Student: The target is the ATP-dependent Clp protease adapter protein ClpS, from Caldilineaceae bacterium: MVERMDVETFLSVAMNQDDPAAAVTVPGPDIATADPEVVTDRPPADVTAPLYKVLIHNDDVTPLDYVIRILRRIFMLSQELAEHVAETAHNEEVAIVVIRPRPEAEKLVGAARLQSRADGYPLTFSLEPDE

The starting minibinder is: GREAAKEAIRRLIEPYVRGVPGRTPAWPRIVERFVEENLRLLERLGLPPERVLPVLLRNPALARAFGELFADPEAVNFFAQFLDILSYPRRRAQ

Here is the predicted structure of the unmutated complex.
């Protein structure tokens, strides 16, 4: 029951379309990545940091079920979203996985590359700015 | 009724869903999961979907904060990822 955003405050903002609530300008507590082992449930990173799209690319070697496992284990996608992303990459050559600040996106991609290479697969990821 | 509320949610998200590449077999189930879970949350909060969802769809940071109201961490992640997928095709600059 930690103070996630007050529901009434959130709804007040959401129902007032003239107030862009996400204009968080506070360069708030810089607690990003002080402990890289910590699960992502830490307080949110600086919301003003530039975001990057993590893209996964099709290849004809990596089995689909392996891609799904990487997406679930490293990117923490639900089973059905991992299936969707993997199949989209297969059918469309590329799919969006997540959108994260660059340091986090790089860590996720690095972990996924390292694991896939250790498992003998050429699974490929790229980053592009989320504008 | 409830079916009408689900249909309203589907209609509200349709322009965003239409922009997503790929027609995977899982996609209809994913969309329906989003519809159902958002309806349940909005019903629990006493909020009309037709007033809330348009704001969330235009404001990703608010939408992510809203998604944290799901009790199940897996549902929170599902919501966040669904929004990431919806934003990808149309968020490139220019």
């Amino acid at each position: 029951m930690v103070e996630r955003m007050d529901v009434e405050t959130f709804l007040s903002v959401a129902m007032n379309q003239d107030d862009p609530a996400a204009a968080v300008t506070v360069p708030g507590p810089d607690i990003a990545t002080a402990d890289p082992e910590v699960v992502t449930d830490r307080p949110p990173a600086d919301v003003t940091a530039p975001l990057y799209k993590v893209l996964i690319h099709n290849d004809d070697v990596t089995p689909l079920d392996y891609v799904i496992r990487i997406l679930r284990r490293i990117f923490m996608l639900s089973q059905e979203l991992a299936e969707h992303v993997a199949e989209t990459a297969h059918n469309e050559e590329v799919a969006i996985v997540v959108i994260r600040p660059r340091p986090e996106a790089e860590k996720l991609v690095g972990a996924a590359r390292l694991q896939s290479r250790a498992d003998g697969y050429p699974l490929t990821f790229s980053l592009e700015p989320d504008e | 009724g409830r079916e009408a509320a689900k249909e309203a949610i589907r209609r509200l998200i349709e322009p965003y869903v239409r922009g997503v590449p790929g027609r995977t077999p899982a996609w209809p189930r994913i969309v329906e999961r989003f519809v159902e879970e958002n309806l349940r949350l909005l019903e629990r909060l006493g909020l009309p979907p037709e007033r809330v969802l348009p704001v969330l769809l235009r404001n990703p940071a608010l939408a992510r904060a809203f998604g944290e109201l799901f009790a199940d961490p897996e549902a929170v992640n599902f919501f966040a990822q669904f929004l990431d997928i919806l934003s990808y095709p149309r968020r490139r600059a220019q």

Tutor: Every structure here, and every gain, loss or tie in binding, is computed rather than measured.

Student: What does Q81→Y do in the binder's fifth helix?

Tutor: It is predicted to weaken binding greatly. Q81 rests against target L77 and L81, whereas the mutant cannot be placed reliably. The ring may be too bulky here.

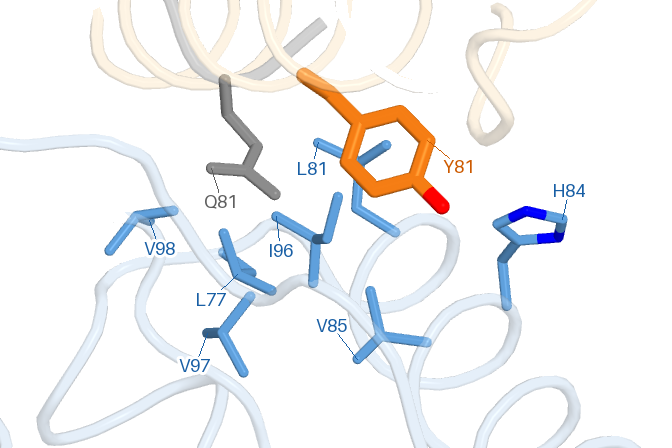
Q81→Y near target L77, L81 and V98, with the old side chain gray, the new one orange and target residues blue. These views use one predicted model apiece and draw its polar contacts as dashes; the description keeps to bonds found in a majority of the models.

Student: What about N59→F, in a loop?

Tutor: Predicted binding is reduced. N59 has no lasting target contact, and phenylalanine leaves the binding mode uncertain, so contacts offer no explanation.

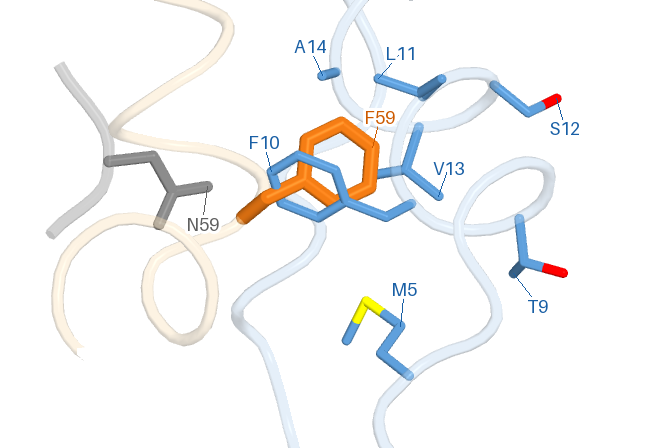
N59→F, overlaid on the earlier pose, near target F10, V13 and A14.

Student: And P89→G, in helix 5?

Tutor: That is predicted to boost binding greatly, making this mutant the incumbent. Neither residue holds a target contact, but the binder shifts, bringing its R91 near the similarly charged target K53. That hardly explains a gain; perhaps removing proline lets the helix settle better.

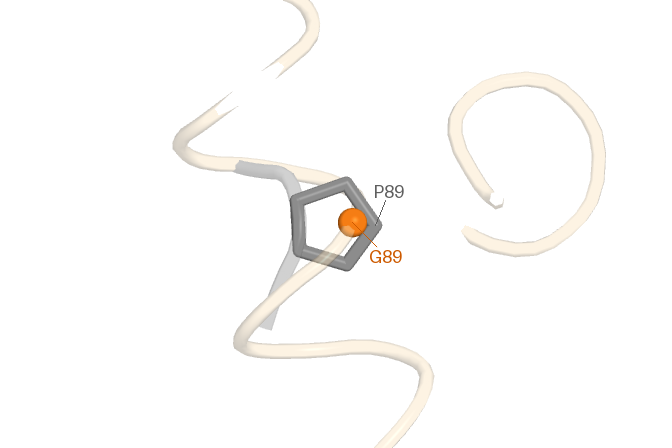
P89→G, with no target residue close enough to draw.

Student: With G89 carried forward, how does the loop edit F70→H fare?

Tutor: Predicted binding is essentially unchanged, so the incumbent stays. Neither ring engages the target steadily. The pose moves, adding contacts from binder V55 to target Q17 and binder L62 to target F10, without net benefit.

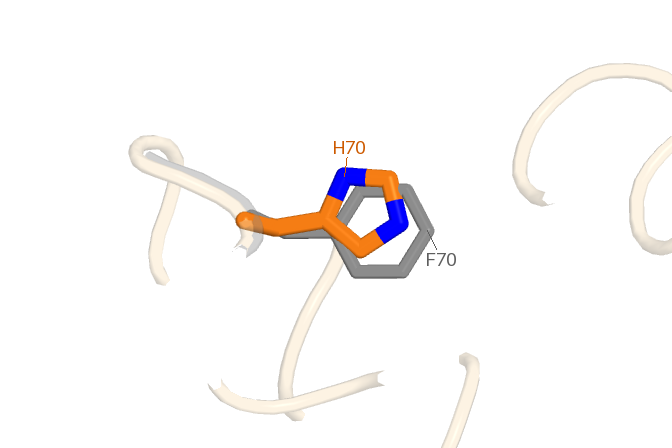
F70→H, with the old binder overlaid on the new pose and no target residue nearby.

Student: What happens with R33→H in helix 2?

Tutor: Predicted binding is sharply reduced. The salt bridge to target E80 becomes a hydrogen bond, and the binder shifts. Shorter and mostly neutral, histidine is probably a poor substitute opposite that carboxylate.

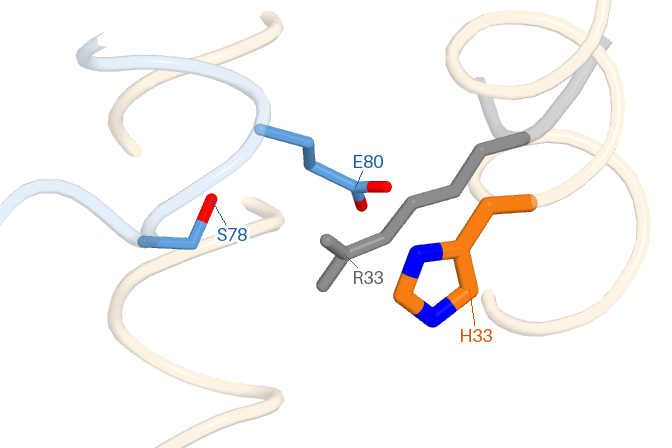
R33→H beside target S78 and E80.

Student: How about D84→N in helix 5?

Tutor: It is computed to be highly unfavorable. D84 touches target V98 and I99, hydrogen-bonds to the I99 backbone and forms a salt bridge with R100. Asparagine retains only the contact with I99, in a shifted pose. Their shapes are similar, so charge seems to be what matters.

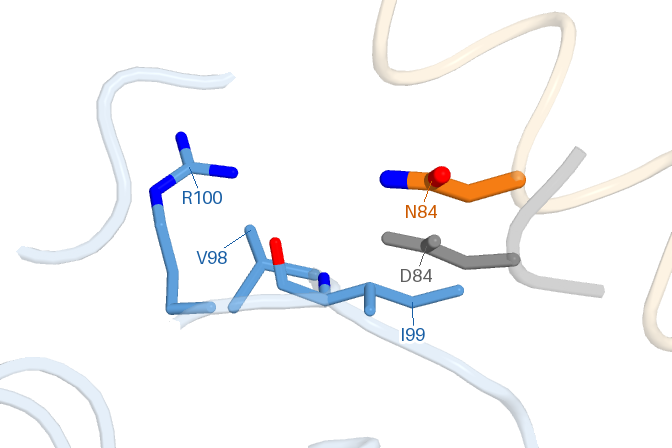
D84→N beside target V98, I99 and R100.

Student: And L69→F in helix 4?

Tutor: This edit is predicted to diminish binding. In the incumbent, L69 has no persistent target contact. Phenylalanine reaches target M5 and F10, and binder Q81 gains contact with target L81, so the contacts don't account for the loss.

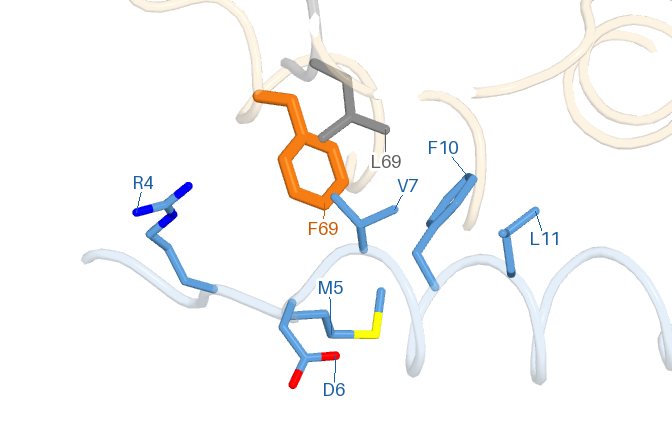
L69→F near target M5, V7 and F10.

Student: What if L57→R in helix 3 comes with F79→L in helix 5?

Tutor: Predicted binding is greatly reduced, and no dependable pose emerges. Neither original residue consistently touches the target. They may support the binder's fold, but the two effects can't be separated.

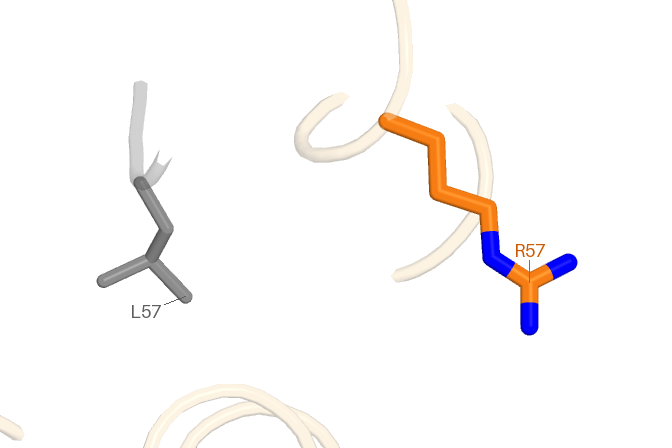
L57→R, overlaid on the earlier pose, with no target residue within drawing range.

Student: How do F82→E and D84→Y do together in helix 5?

Tutor: The pair is computed to be very unfavorable, leaving the binder's placement unresolved. F82 only grazes target L81, and glutamate puts a charge at that hydrophobic position, while tyrosine removes the acid that pairs with target R100. Either could be responsible.

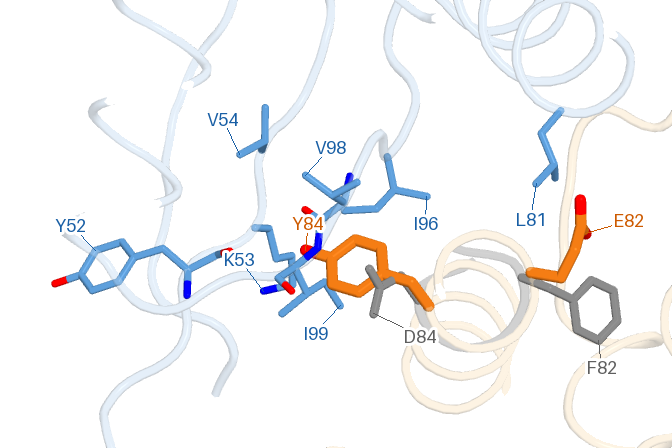
F82→E and D84→Y, overlaid on the earlier pose, near target L81, V98 and I99.

Student: What does the loop edit G22→S do?

Tutor: It is predicted to strengthen binding, and this mutant becomes the incumbent. Glycine merely brushes target H84, T88 and E92, while serine settles against T88 as the pose adjusts. A small side chain plausibly adds contact and steadies the loop.

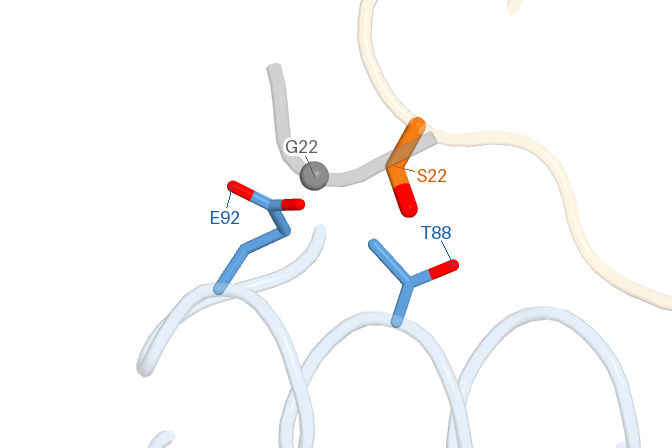
G22→S beside target T88 and E92.

Student: Keeping S22, what about N38→T in helix 2 with V76→A in helix 5?

Tutor: Predicted binding is improved, so both join the incumbent. Neither position contacts the target steadily, before or after. Elsewhere, binder S22 gains a hydrogen bond to target N91, binder R64 a salt bridge to E104, and binder Q81 a contact with V98. The benefit looks indirect and can't be assigned to either edit.

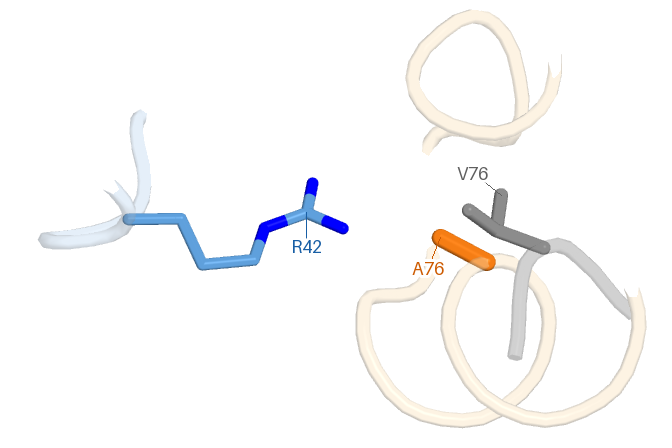
V76→A near target R42.

Student: And P25→E, in a loop, with Q81→L?

Tutor: Together they are predicted to weaken binding severely. P25 scarcely meets target E87; glutamate makes a backbone hydrogen bond to it but brings like charges together. L81 keeps the contacts with target L77 and V98 and adds target L81, yet loses glutamine's hydrogen bond to the F75 backbone. Binder L62 also leaves target F10. The lost hydrogen bond may matter, though neither edit is isolated.

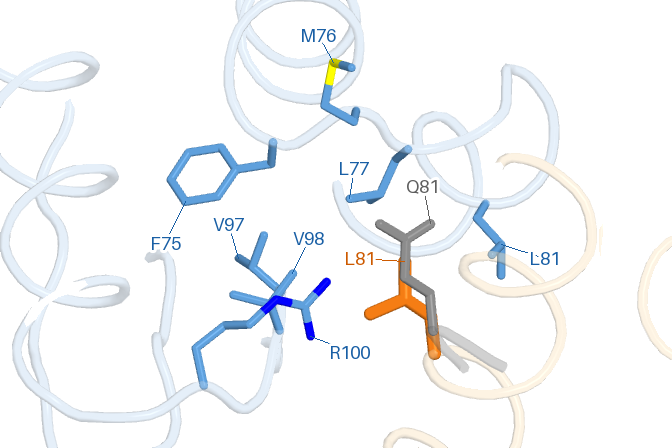
Q81→L among target F75, L77, L81 and V98.

Student: What about Y88→D in helix 5?

Tutor: Predicted binding is about the same, and the incumbent stands. Tyrosine lies against target K53, L55 and I96. Aspartate gives up L55 but keeps the others and forms a salt bridge with K53, which may offset the missing ring.

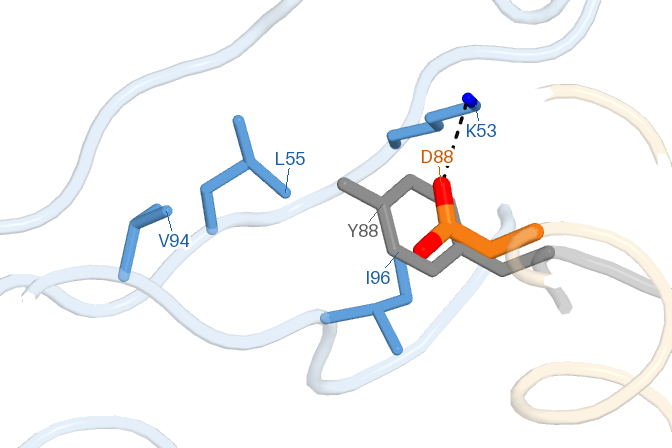
Y88→D beside target K53, L55 and I96.

Student: How does R64→Q in helix 4 fare with F78→Y in helix 5?

Tutor: The combination is predicted to diminish binding greatly. R64 lies against target R100, despite their like charges, and forms a salt bridge with E104; glutamine holds neither. Tyrosine extends F78's contact with target L81 to S78 and E80, while the S22 and Q81 hydrogen bonds to target N91 and F75 disappear. Losing the salt bridge is a plausible cause, but tyrosine may contribute.

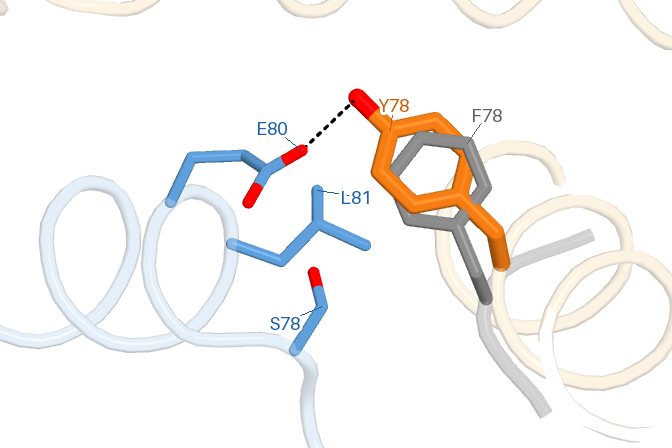
F78→Y beside target S78, E80 and L81.

Student: And Y88→L?

Tutor: Predicted binding is much reduced. Leucine touches only target I96, losing K53 and L55. Since aspartate is tolerated, this position seems to need a way of engaging K53, through either a broad ring or an opposite charge.

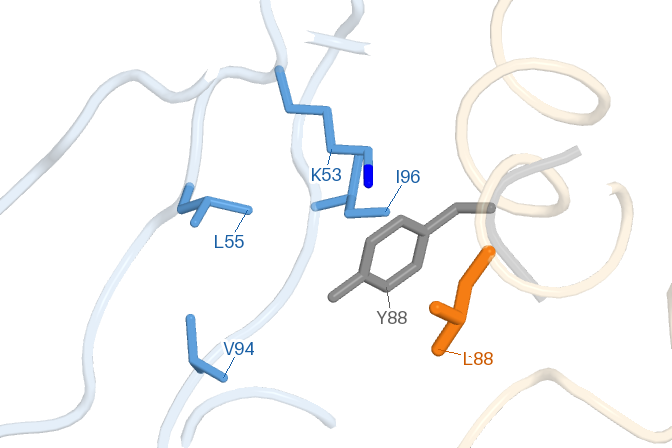
Y88→L beside target K53, L55 and I96.

Student: What does A76→L do?

Tutor: It is computed to be unfavorable. Neither residue has a stable target contact, but binder S22 loses its hydrogen bond to target N91. Bulk here may disturb how the binder sits, consistent with the earlier gain when valine became alanine alongside N38→T.

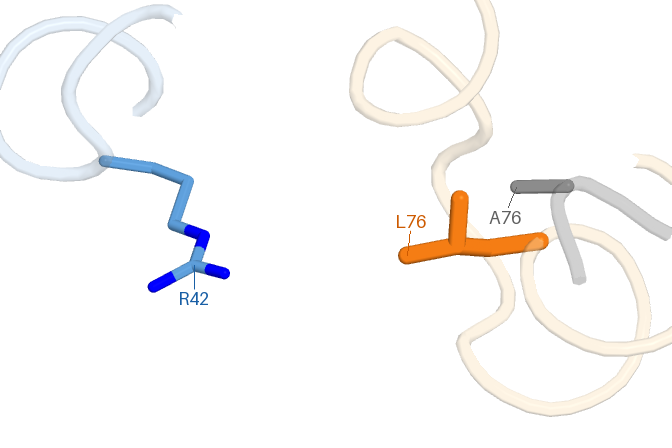
A76→L near target R42.

Student: What about D84→Y alone?

Tutor: It is predicted to weaken binding drastically. Without aspartate's bonds to target I99 and R100, the mutant has no trustworthy pose. This edit could therefore explain the loss seen with F82→E, and, like asparagine, it suggests the charge is needed.

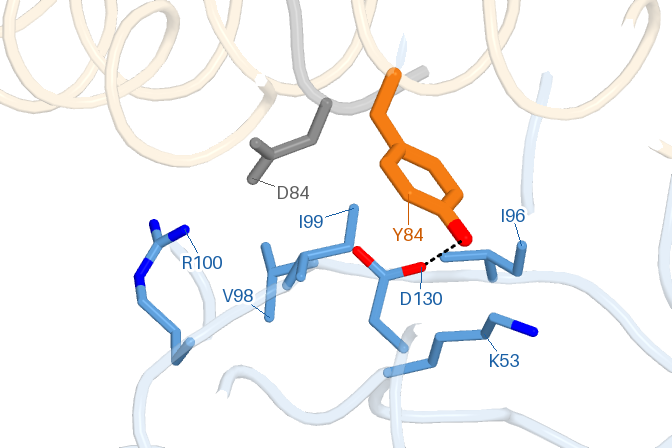
D84→Y near target V98, I99 and R100.

Student: And F78→N?

Tutor: Predicted binding is reduced. Both residues touch target L81, but a small polar amide probably covers that leucine less well than an aromatic ring.

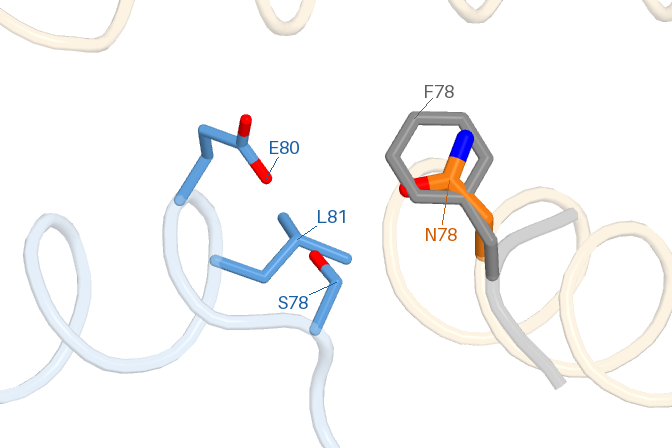
F78→N beside target S78, E80 and L81.

Student: Which design is best overall?

Tutor: The incumbent carrying G22→S, N38→T, V76→A and P89→G. Its predicted binding is greatly improved over the start, and its modelled interface is confident.

Its sequence is: GREAAKEAIRRLIEPYVRGVPSRTPAWPRIVERFVEETLRLLERLGLPPERVLPVLLRNPALARAFGELFADPEAANFFAQFLDILSYGRRRAQ

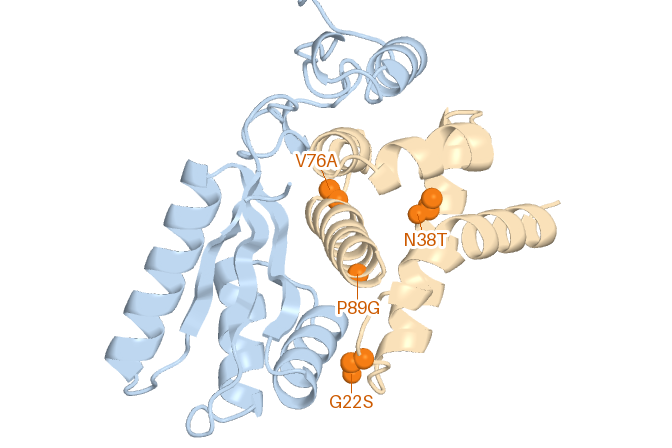
The whole final complex, with the target pale blue, the binder pale orange and side chains that differ from the start as orange spheres.

Student: So what does this target want from a binder?

Tutor: The predictions favor complementary charges: binder D84 facing target R100 and the I99 backbone, R33 facing E80, and, less certainly, R64 facing E104. They favor phenylalanine at 78 against target L81, glutamine at 81 by the F75 backbone, and tyrosine or aspartate at 88 beside K53. Serine suits position 22, by target T88 and N91, as do glycine at 89 and alanine at 76, which make no steady contact.

In the model, binder T24, W27 and I30 also surround target H84, while L47, L62, F66 and L69 cover the hydrophobic patch around target V7, F10 and L11, though most of these are untested.

The predictions disfavor neutralizing D84, histidine at 33, asparagine at 78, leucine at 88, and added bulk at 59, 69, 76 or 81. Extra contacts alone do not ensure better predicted binding.